Side-chain swaps in a minibinder for the Photorhabdus Death-on-curing protein

A tyrosine stood out among acidic side chains on a helix of the target, the Death-on-curing protein from Photorhabdus, and two helices of a 69-residue minibinder closed around it. All structures and binding outcomes here were computed, and none was measured.

Target sequence: MIFHVSLDEICYIREELVDRYGGLHGVVDTGRVDAVLYRIQALCEYEALTDLFEIASYYLVAIARGHVFADGNKRTALTAALFFLKKNGVIVQRAPELVELTVLAATGDDVRANIAKCFFQNRINNRRL

Starting binder sequence: SDENLSPRVRAARRAAARGKSPEEQERLVRQVREAIRLTAQDLILHAIANGDHKENFTPEEIAELMQAF

Backbone model:
């Protein structure tokens, strides 16, 4: 079972980021956020996408490029993708490459597969050693 | 804690938490804050290094983040 991120959860993430680190408050287009979320869930259902790192990369790219908020789209995109992974039992460690890839995704570069790979490579192994 | 949250954040958290048990609400808040912590430092440092004026940070906030390295 895959636990997706809701519209309200995206907005909560964005509001907390803006409140903590500055930027313009408010959601410019909730319909746009909802459309992004619908497309990701449809992708999972109709194309049998079950790879959590692939799904997280779709969250990141869609939010980073979607112009869904007045400000903070890159921050919200990366945070939402990490939150999606955490909801599904995956922790990804800090990786400076993720920041650069998020910036590239926001400019329209075709880096989604690189992002998915970076998530996978930086996952925390949950075994207690 | 909740005591320093702005009304916008409290309203957004309440909307995201609607219909969840108290344990689910606590998990939601914890998971969001952990995700924010993992991304905020690196994005702030990238913004500082590249002169990005869309990220407003006080000198104190920058100093705290630099200490994490």
């Amino acid at each position: 079972m895959i636990f997706h991120v809701s519209l309200d959860e995206i907005c909560y993430i964005r509001e907390e980021l803006v409140d903590r680190y500055g930027g313009l408050h408010g959601v410019v287009d909730t319909g746009r956020v909802d459309a992004v979320l619908y497309r990701i869930q449809a992708l999972c259902e109709y194309e049998a996408l079950t790879d959590l790192f692939e799904i997280a990369s779709y969250y990141l790219v869609a939010i980073a490029r979607g112009h869904v908020f007045a400000d903070g789209n890159k921050r919200t995109a990366l945070t939402a993708a990490l939150f999606f992974l955490k909801k599904n039992g995956v922790i990804v460690q800090r990786a400076p490459e993720l920041v650069e890839l998020t910036v590239l995704a926001a400019t329209g570069d075709d880096v989604r597969a690189n992002i998915a790979k970076c998530f996978f490579q930086n996952r925390i192994n949950n075994r207690r050693l | 804690s909740d005591e320093n949250l702005s009304p916008r954040v409290r309203a957004a958290r309440r909307a995201a938490a609607r219909g969840k048990s108290p344990e689910e609400q606590e998990r939601l808040v914890r998971q969001v804050r952990e995700a924010i912590r993992l991304t905020a430092q690196d994005l702030i440092l990238h913004a500082i290094a590249n002169g990005d004026h869309k990220e407003n940070f006080t000198p104190e906030e920058i100093a705290e983040l630099m200490q994490a390295f």

Each trial made swaps in the best binder so far, called the parent sequence. Residues below belong to the binder unless marked as the target's.

Trial 1 was p.Val29Thr/p.Ile36Val, both in helix 2. Val29 had grazed target Tyr12, and Ile36 had rested against target Glu16 and Leu17. Our calculations indicated that the pair disfavored complex formation, so it was dropped. Thr29 remained peripheral, while Val36 kept the old contacts and added target Tyr21. Nearby, Val32 reached target Glu16 and Ala35 lost target Leu82. A shorter side chain may have reseated the helix less favorably.

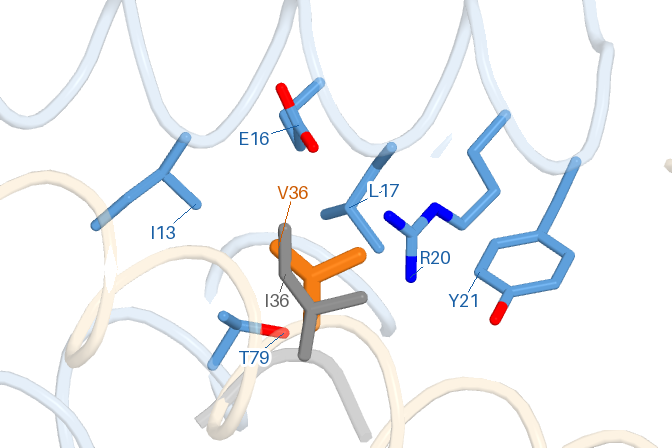
The p.Ile36Val swap, with the old side chain gray, the new one orange, and target residues including Glu16, Leu17 and Tyr21 blue. Here and below, any dashes link polar atoms that lie close in one sampled model; the description keeps to bonds found in a majority of the models.

Trial 2 was p.Ser6Tyr/p.Arg33Tyr. Ser6, in a loop, had hydrogen-bonded to target Asp19, and Arg33, in helix 2, had formed a salt bridge with target Glu16 while lying near the like charge of target Arg20. Versus the parent sequence, the variant was predicted to bind far worse. It yielded no reliable pose. Replacing two polar partners of acidic residues with bulky rings probably outweighed any relief from repulsion.

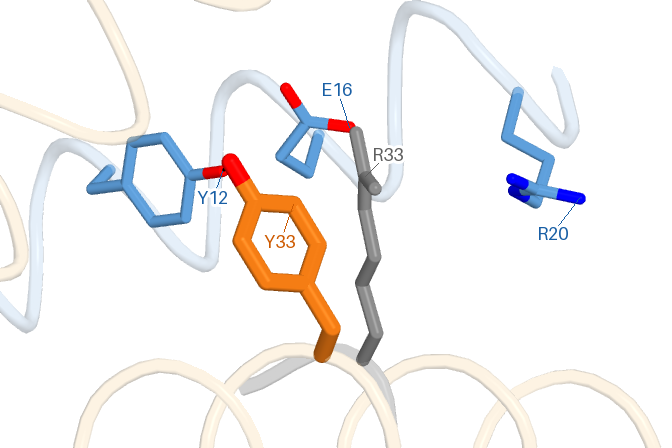
The p.Arg33Tyr swap beside target Tyr12, Glu16 and Arg20.

Trial 3 introduced p.Val32Ala/p.Ile36Met in helix 2. Val32 had nestled among target Tyr12, Ile13 and Phe83, with Ile36 a turn away on target Glu16 and Leu17. Carrying both, the binder was expected to bind far worse than the parent sequence, and its placement became uncertain. Alanine may have underfilled the hydrophobic patch, and flexible methionine may have fitted less snugly than branched isoleucine.

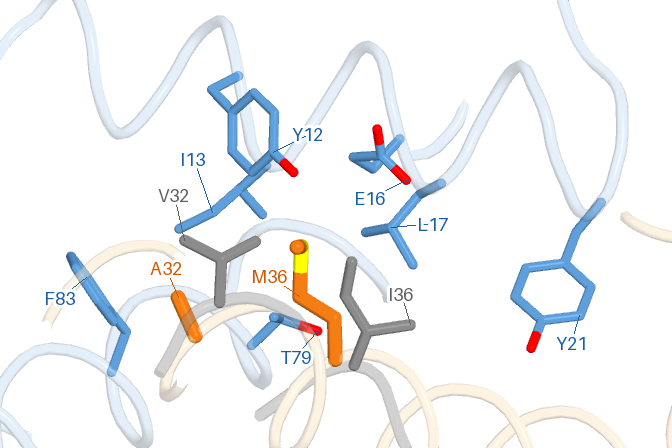
The p.Val32Ala/p.Ile36Met swaps among target Tyr12, Ile13, Leu17 and Phe83.

Trial 4 was p.Val9Arg/p.Ala40Phe. Val9, in helix 1, had lain against target Glu15, Glu16 and Asp19, and Ala40, in helix 2, against target Tyr21. Put simply, the swaps made the modelled binder stick much less tightly. No dependable contacts emerged. Although arginine complements acidic neighbors in charge, either larger side chain could have lacked room.

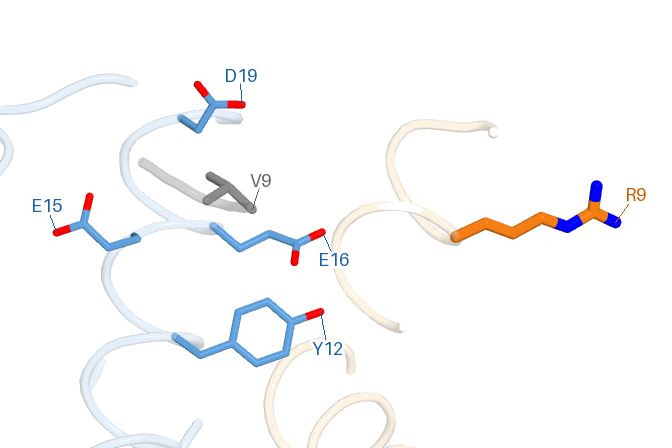
The p.Val9Arg swap, laid onto the parent pose, near target Glu15, Glu16 and Asp19.

Trial 5 tested p.Ala35Gln/p.Ala40Trp in helix 2. Ala35 had faced target Leu82 and Phe83, and Ala40 target Tyr21. Our calculations indicated that the pair strongly disfavored complex formation, leaving no trustworthy pose. Both variants with a ring at position 40 had now fared badly, which suggested crowding, though polar glutamine against a hydrophobic patch could also have contributed here.

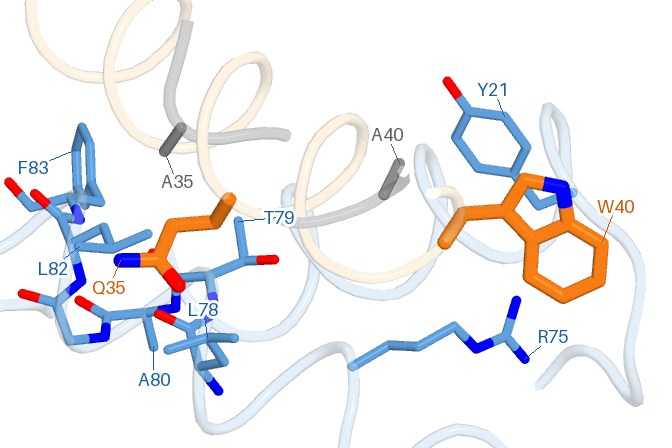
The p.Ala35Gln/p.Ala40Trp swaps, laid onto the parent pose, with target Tyr21, Leu82 and Phe83.

Trial 6 was p.Arg13Tyr/p.Leu28Val. Arg13, in helix 1, had leaned on target Tyr12, and Leu28, in helix 2, on target Glu9 and Phe83. Versus the parent sequence, predicted binding was worse. Both new residues touched target Tyr12, but Val28 reached neither of the leucine's partners. Ala16 lost target Tyr12, His46 gained target Val103, and Phe69 moved from target Arg94 to target Tyr21. Poorer coverage of target Phe83 was one plausible cause.

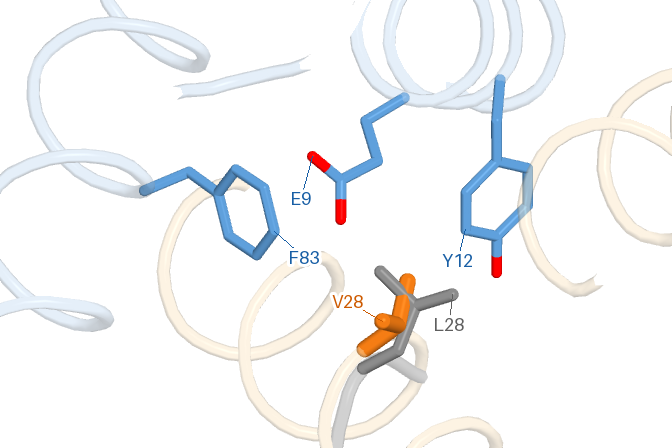
The p.Leu28Val swap with target Glu9, Tyr12 and Phe83.

Trial 7 was p.Thr39Lys/p.Glu55Gly. Thr39, in helix 2, had contacted target Leu78 and hydrogen-bonded to target Thr79, whereas loop residue Glu55 had no lasting target partner. With these swaps, the binder was predicted to bind far worse than the parent sequence, and it could not be placed reliably. Lysine probably could not reproduce threonine's short hydrogen bond, and glycine may have loosened the loop.

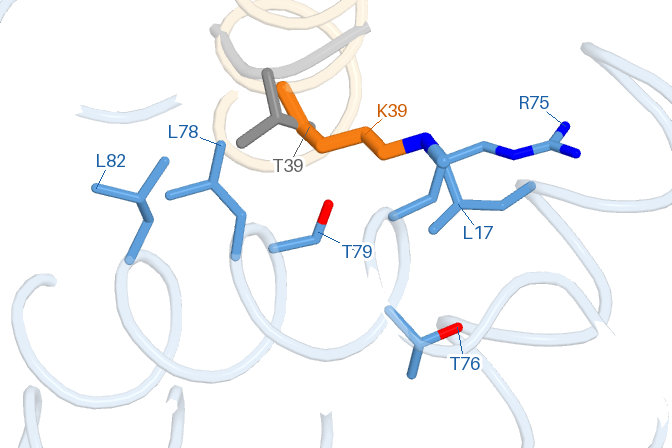
The p.Thr39Lys swap near target Arg75, Leu78 and Thr79.

Trial 8 combined p.Val32Ala/p.Glu34Ser in helix 2. Val32 had contacted target Tyr12, Ile13 and Phe83, and Glu34 had formed a salt bridge with target Lys86. In short, the binder was expected to stick much less tightly. Its pose was unresolved. A second poor result with Ala32 pointed to a need for hydrophobic bulk there, although that swap was never tested alone and serine also removed a charge.

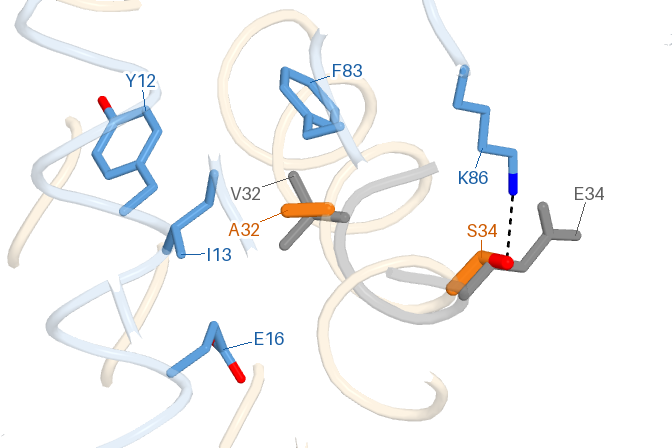
The p.Val32Ala/p.Glu34Ser swaps with target Tyr12, Ile13, Phe83 and Lys86.

Trial 9 was p.Arg18Gln/p.Ile36Val. Arg18, in a loop, had made no persistent target contact, while Ile36 had covered target Glu16 and Leu17. Our calculations indicated that the pair strongly disfavored complex formation. No credible pose remained. Val36 had retained one in trial 1, so the loop swap or the combination may have mattered, but the contacts did not explain the difference.

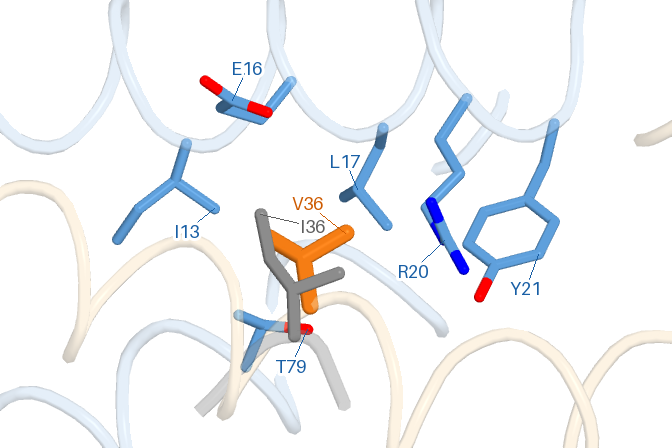
The p.Ile36Val swap among target Ile13, Glu16, Leu17 and Tyr21.

Trial 10 was p.Ala16Ser/p.Glu61Asp. Ala16, in helix 1, had sat against target Asp8, Glu9 and Tyr12, and Glu61, in helix 3, had brushed target Arg20. Versus the parent sequence, computed binding was far worse, with no well-defined arrangement. A hydroxyl may have been awkward in the close fit at position 16, and both replacements favor helices less than the originals.

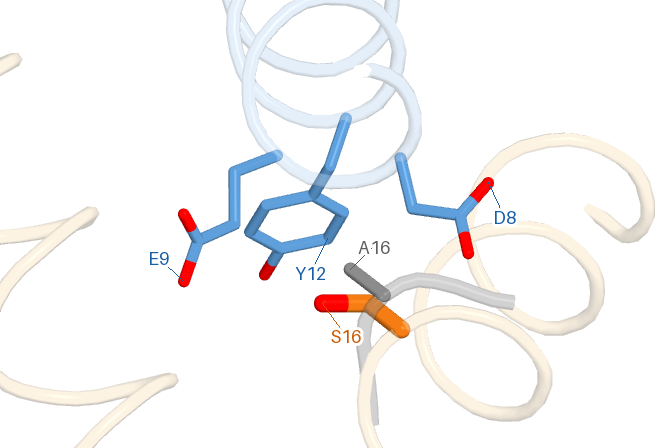
The p.Ala16Ser swap against target Asp8, Glu9 and Tyr12.

Trial 11 introduced p.Arg37Gln/p.Leu38Glu in helix 2. Arg37 had lacked a steady target partner, and Leu38 had only skimmed target Leu82, Val92 and Arg94. Carrying both, the binder was predicted to bind better, and it became the parent sequence. Glu38 formed a salt bridge with target Lys86, and Gln37 lightly touched target Arg20. Gln31 gained a hydrogen bond to the backbone of target Lys86, which Ala35 now also contacted, while Phe69 lost target Arg94. Better charge matching with this basic region was the likely reason, though the swaps were not separated.

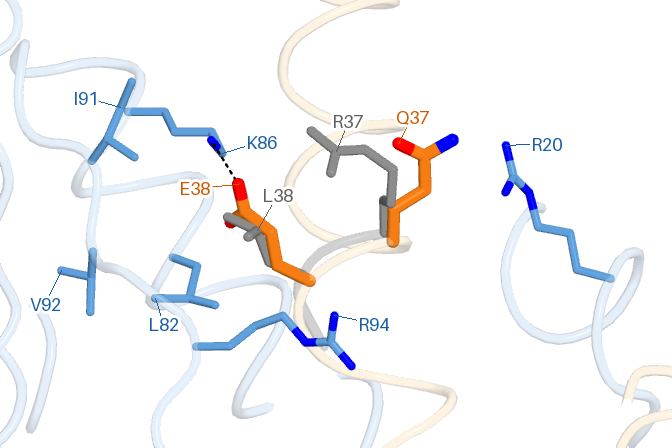
The p.Arg37Gln/p.Leu38Glu swaps with target Arg20, Leu82, Lys86 and Arg94.

Trial 12 was p.Ala12Leu/p.Gln31Asp. Ala12, in helix 1, had touched target Tyr12 and Glu15. Gln31, in helix 2, had lain on target Phe83 and Lys86, hydrogen-bonding to the latter's backbone. Put simply, the swaps made the modelled binder stick less tightly. Leu12 added target Cys11, and Asp31 kept its packing but exchanged the hydrogen bond for a salt bridge with target Arg128. Leu5, Ser6 and Val9 also gained contacts. These additions apparently did not repay the lost bond or the cost of aspartate in a helix.

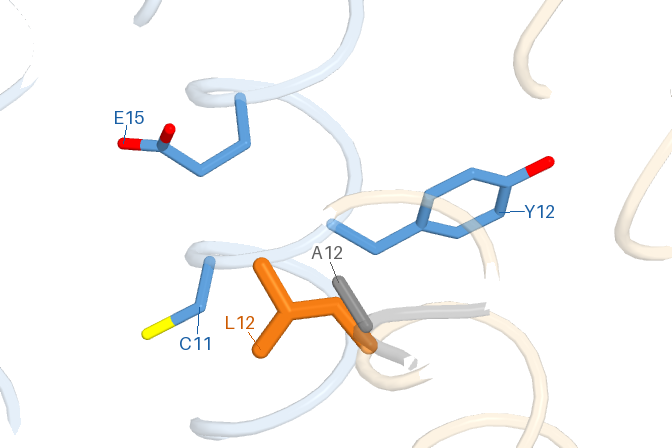
The p.Ala12Leu swap beside target Cys11, Tyr12 and Glu15.

Trial 13 was p.Lys20Asn/p.Glu61Leu. Loop residue Lys20 had formed a salt bridge with target Glu9, and Glu61 had grazed target Tyr21 and Gly22. Our calculations indicated that the pair strongly disfavored complex formation, and new contacts could not be assigned. Loss of the charge pair was a plausible cause, although leucine could have contributed.

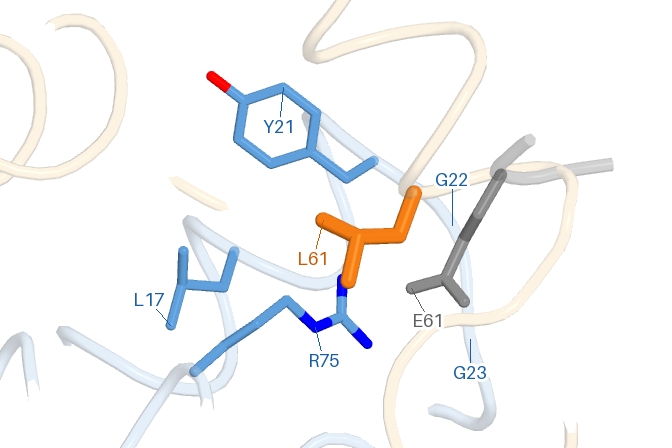
The p.Glu61Leu swap, laid onto the parent pose, near target Tyr21, Gly22 and Arg75.

Trial 14 tested p.Gln37Glu/p.Glu61Asp. Gln37 had made only glancing contact with target Arg20, as had Glu61 with target Tyr21 and Gly22. Versus the parent sequence, the variant was predicted to bind far worse, and its position on the target was uncertain. Such faint contacts did not explain so large a loss, although Asp61 had also featured in trial 10.

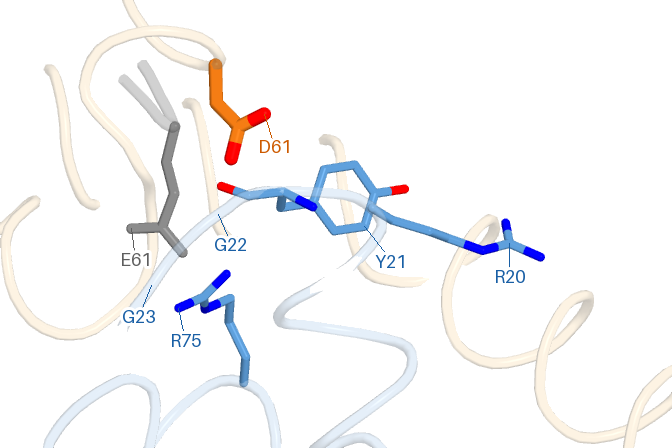
The p.Glu61Asp swap, laid onto the parent pose, near target Arg20, Tyr21 and Gly22.

Trial 15 was p.Ala15Pro/p.Leu28Ile. Ala15, in helix 1, had touched target Asp8, and Leu28 had contacted target Glu9, Tyr12 and Phe83. Carrying these swaps, the binder was expected to bind far worse than the parent sequence. No convincing pose emerged. Proline probably disturbed the helix, and isoleucine, which branches near the backbone like the valine of trial 6, may have fitted poorly.

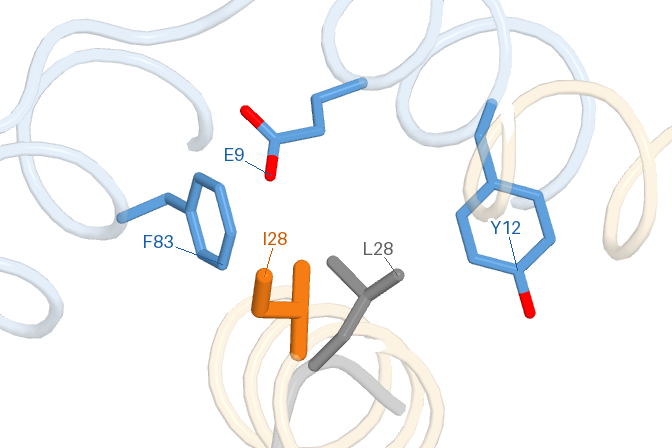
The p.Leu28Ile swap with target Glu9, Tyr12 and Phe83.

Trial 16 was p.Asp42Ser/p.Glu61Gln. Asp42, in helix 2, had formed a salt bridge with target Arg94, and Glu61 had skimmed target Tyr21 and Gly22. Put simply, the binder was predicted to stick much more tightly, and it became the parent sequence. The pose shifted: Ser42 hydrogen-bonded to the backbone of target Ala95, Gln41 settled against target Arg94, and Leu45 against target Arg94 and Pro96. Gln61 had no lasting target contact. Arg33 no longer lay close to target Arg20, while Thr39 lost target Leu82 and Ala40 lost target Tyr21. The small, neutral serine may have let helix 2 seat better, but neither swap could be credited alone.

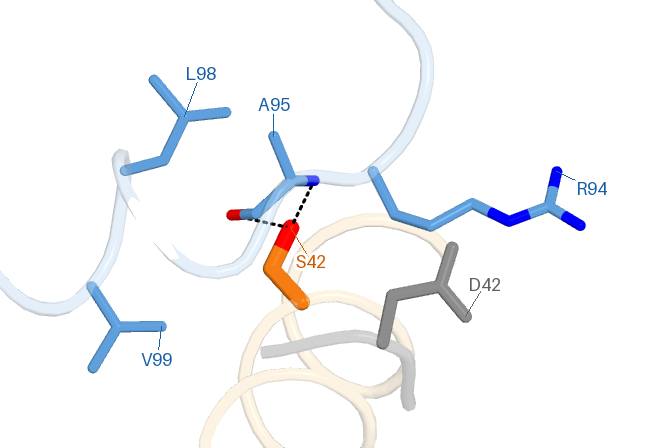
The p.Asp42Ser swap, with the old binder laid onto the new pose, beside target Arg94, Ala95 and Val99.

Trial 17 was p.Glu34Gln/p.Gln41Glu in helix 2. Glu34 had lain against target Lys86 in a salt bridge, and Gln41 had rested on target Arg94. Our calculations indicated that the pair was roughly neutral toward complex formation, so the parent sequence stayed. Both new residues kept the packing, but neither formed a salt bridge. The bridge from position 34 may have been dispensable because Glu38 also paired with target Lys86.

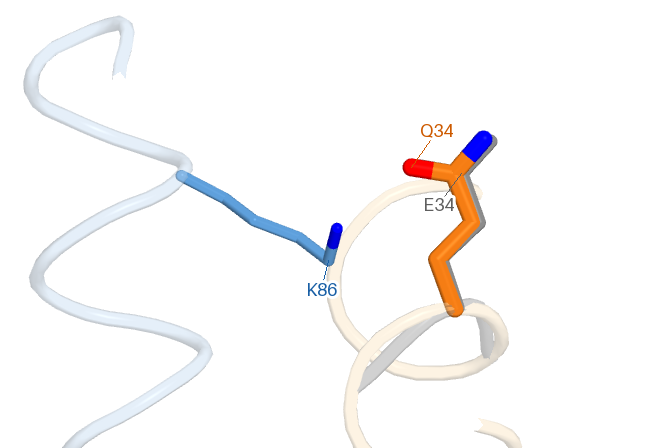
The p.Glu34Gln swap beside target Lys86.

The best design was that of trial 16, carrying p.Arg37Gln/p.Leu38Glu/p.Asp42Ser/p.Glu61Gln. It was predicted to bind far better than the starting binder, with a confidently modelled interface.

Final binder sequence: SDENLSPRVRAARRAAARGKSPEEQERLVRQVREAIQETAQSLILHAIANGDHKENFTPEQIAELMQAF

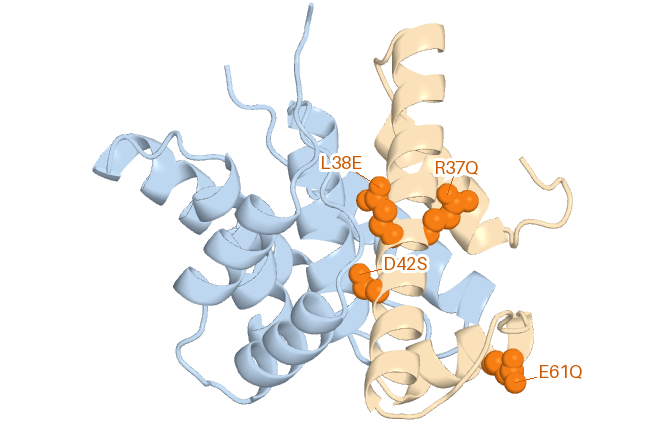
The whole final complex, with the target pale blue, the binder pale orange, and side chains that differ from the start as orange spheres.

Overall, the predictions favored a hydrophobic face on helix 2, with Leu28, Val32, Ala35 and Ile36 covering target Tyr12, Ile13, Leu17, Leu82 and Phe83, and Thr39 hydrogen-bonding to target Thr79. Along the target's acidic helix they favored compact side chains at binder positions 9, 12, 15 and 16, flanked by Ser6 at target Asp19 and a positive Lys20 at target Glu9, with Arg13 on target Tyr12. In the final model, helix 3 also covered target Tyr21, and Phe69 lay among target residues including Leu78, Val99 and Val103, though no swap tested those contacts directly.

Toward the target's basic residues, the predictions favored Gln31 and an acidic residue 38 at target Lys86, a small hydrogen-bonding residue 42 at the backbone of target Ala95, and neutral glutamines at 37 and 61. They disfavored variants that shrank binder positions 28, 32 or 36, enlarged 9, 12, 35, 39 or 40, removed the charge at 20 or 33, or placed proline in helix 1 or aspartate at 61. Because every trial paired two swaps, each single-position preference remained an inference.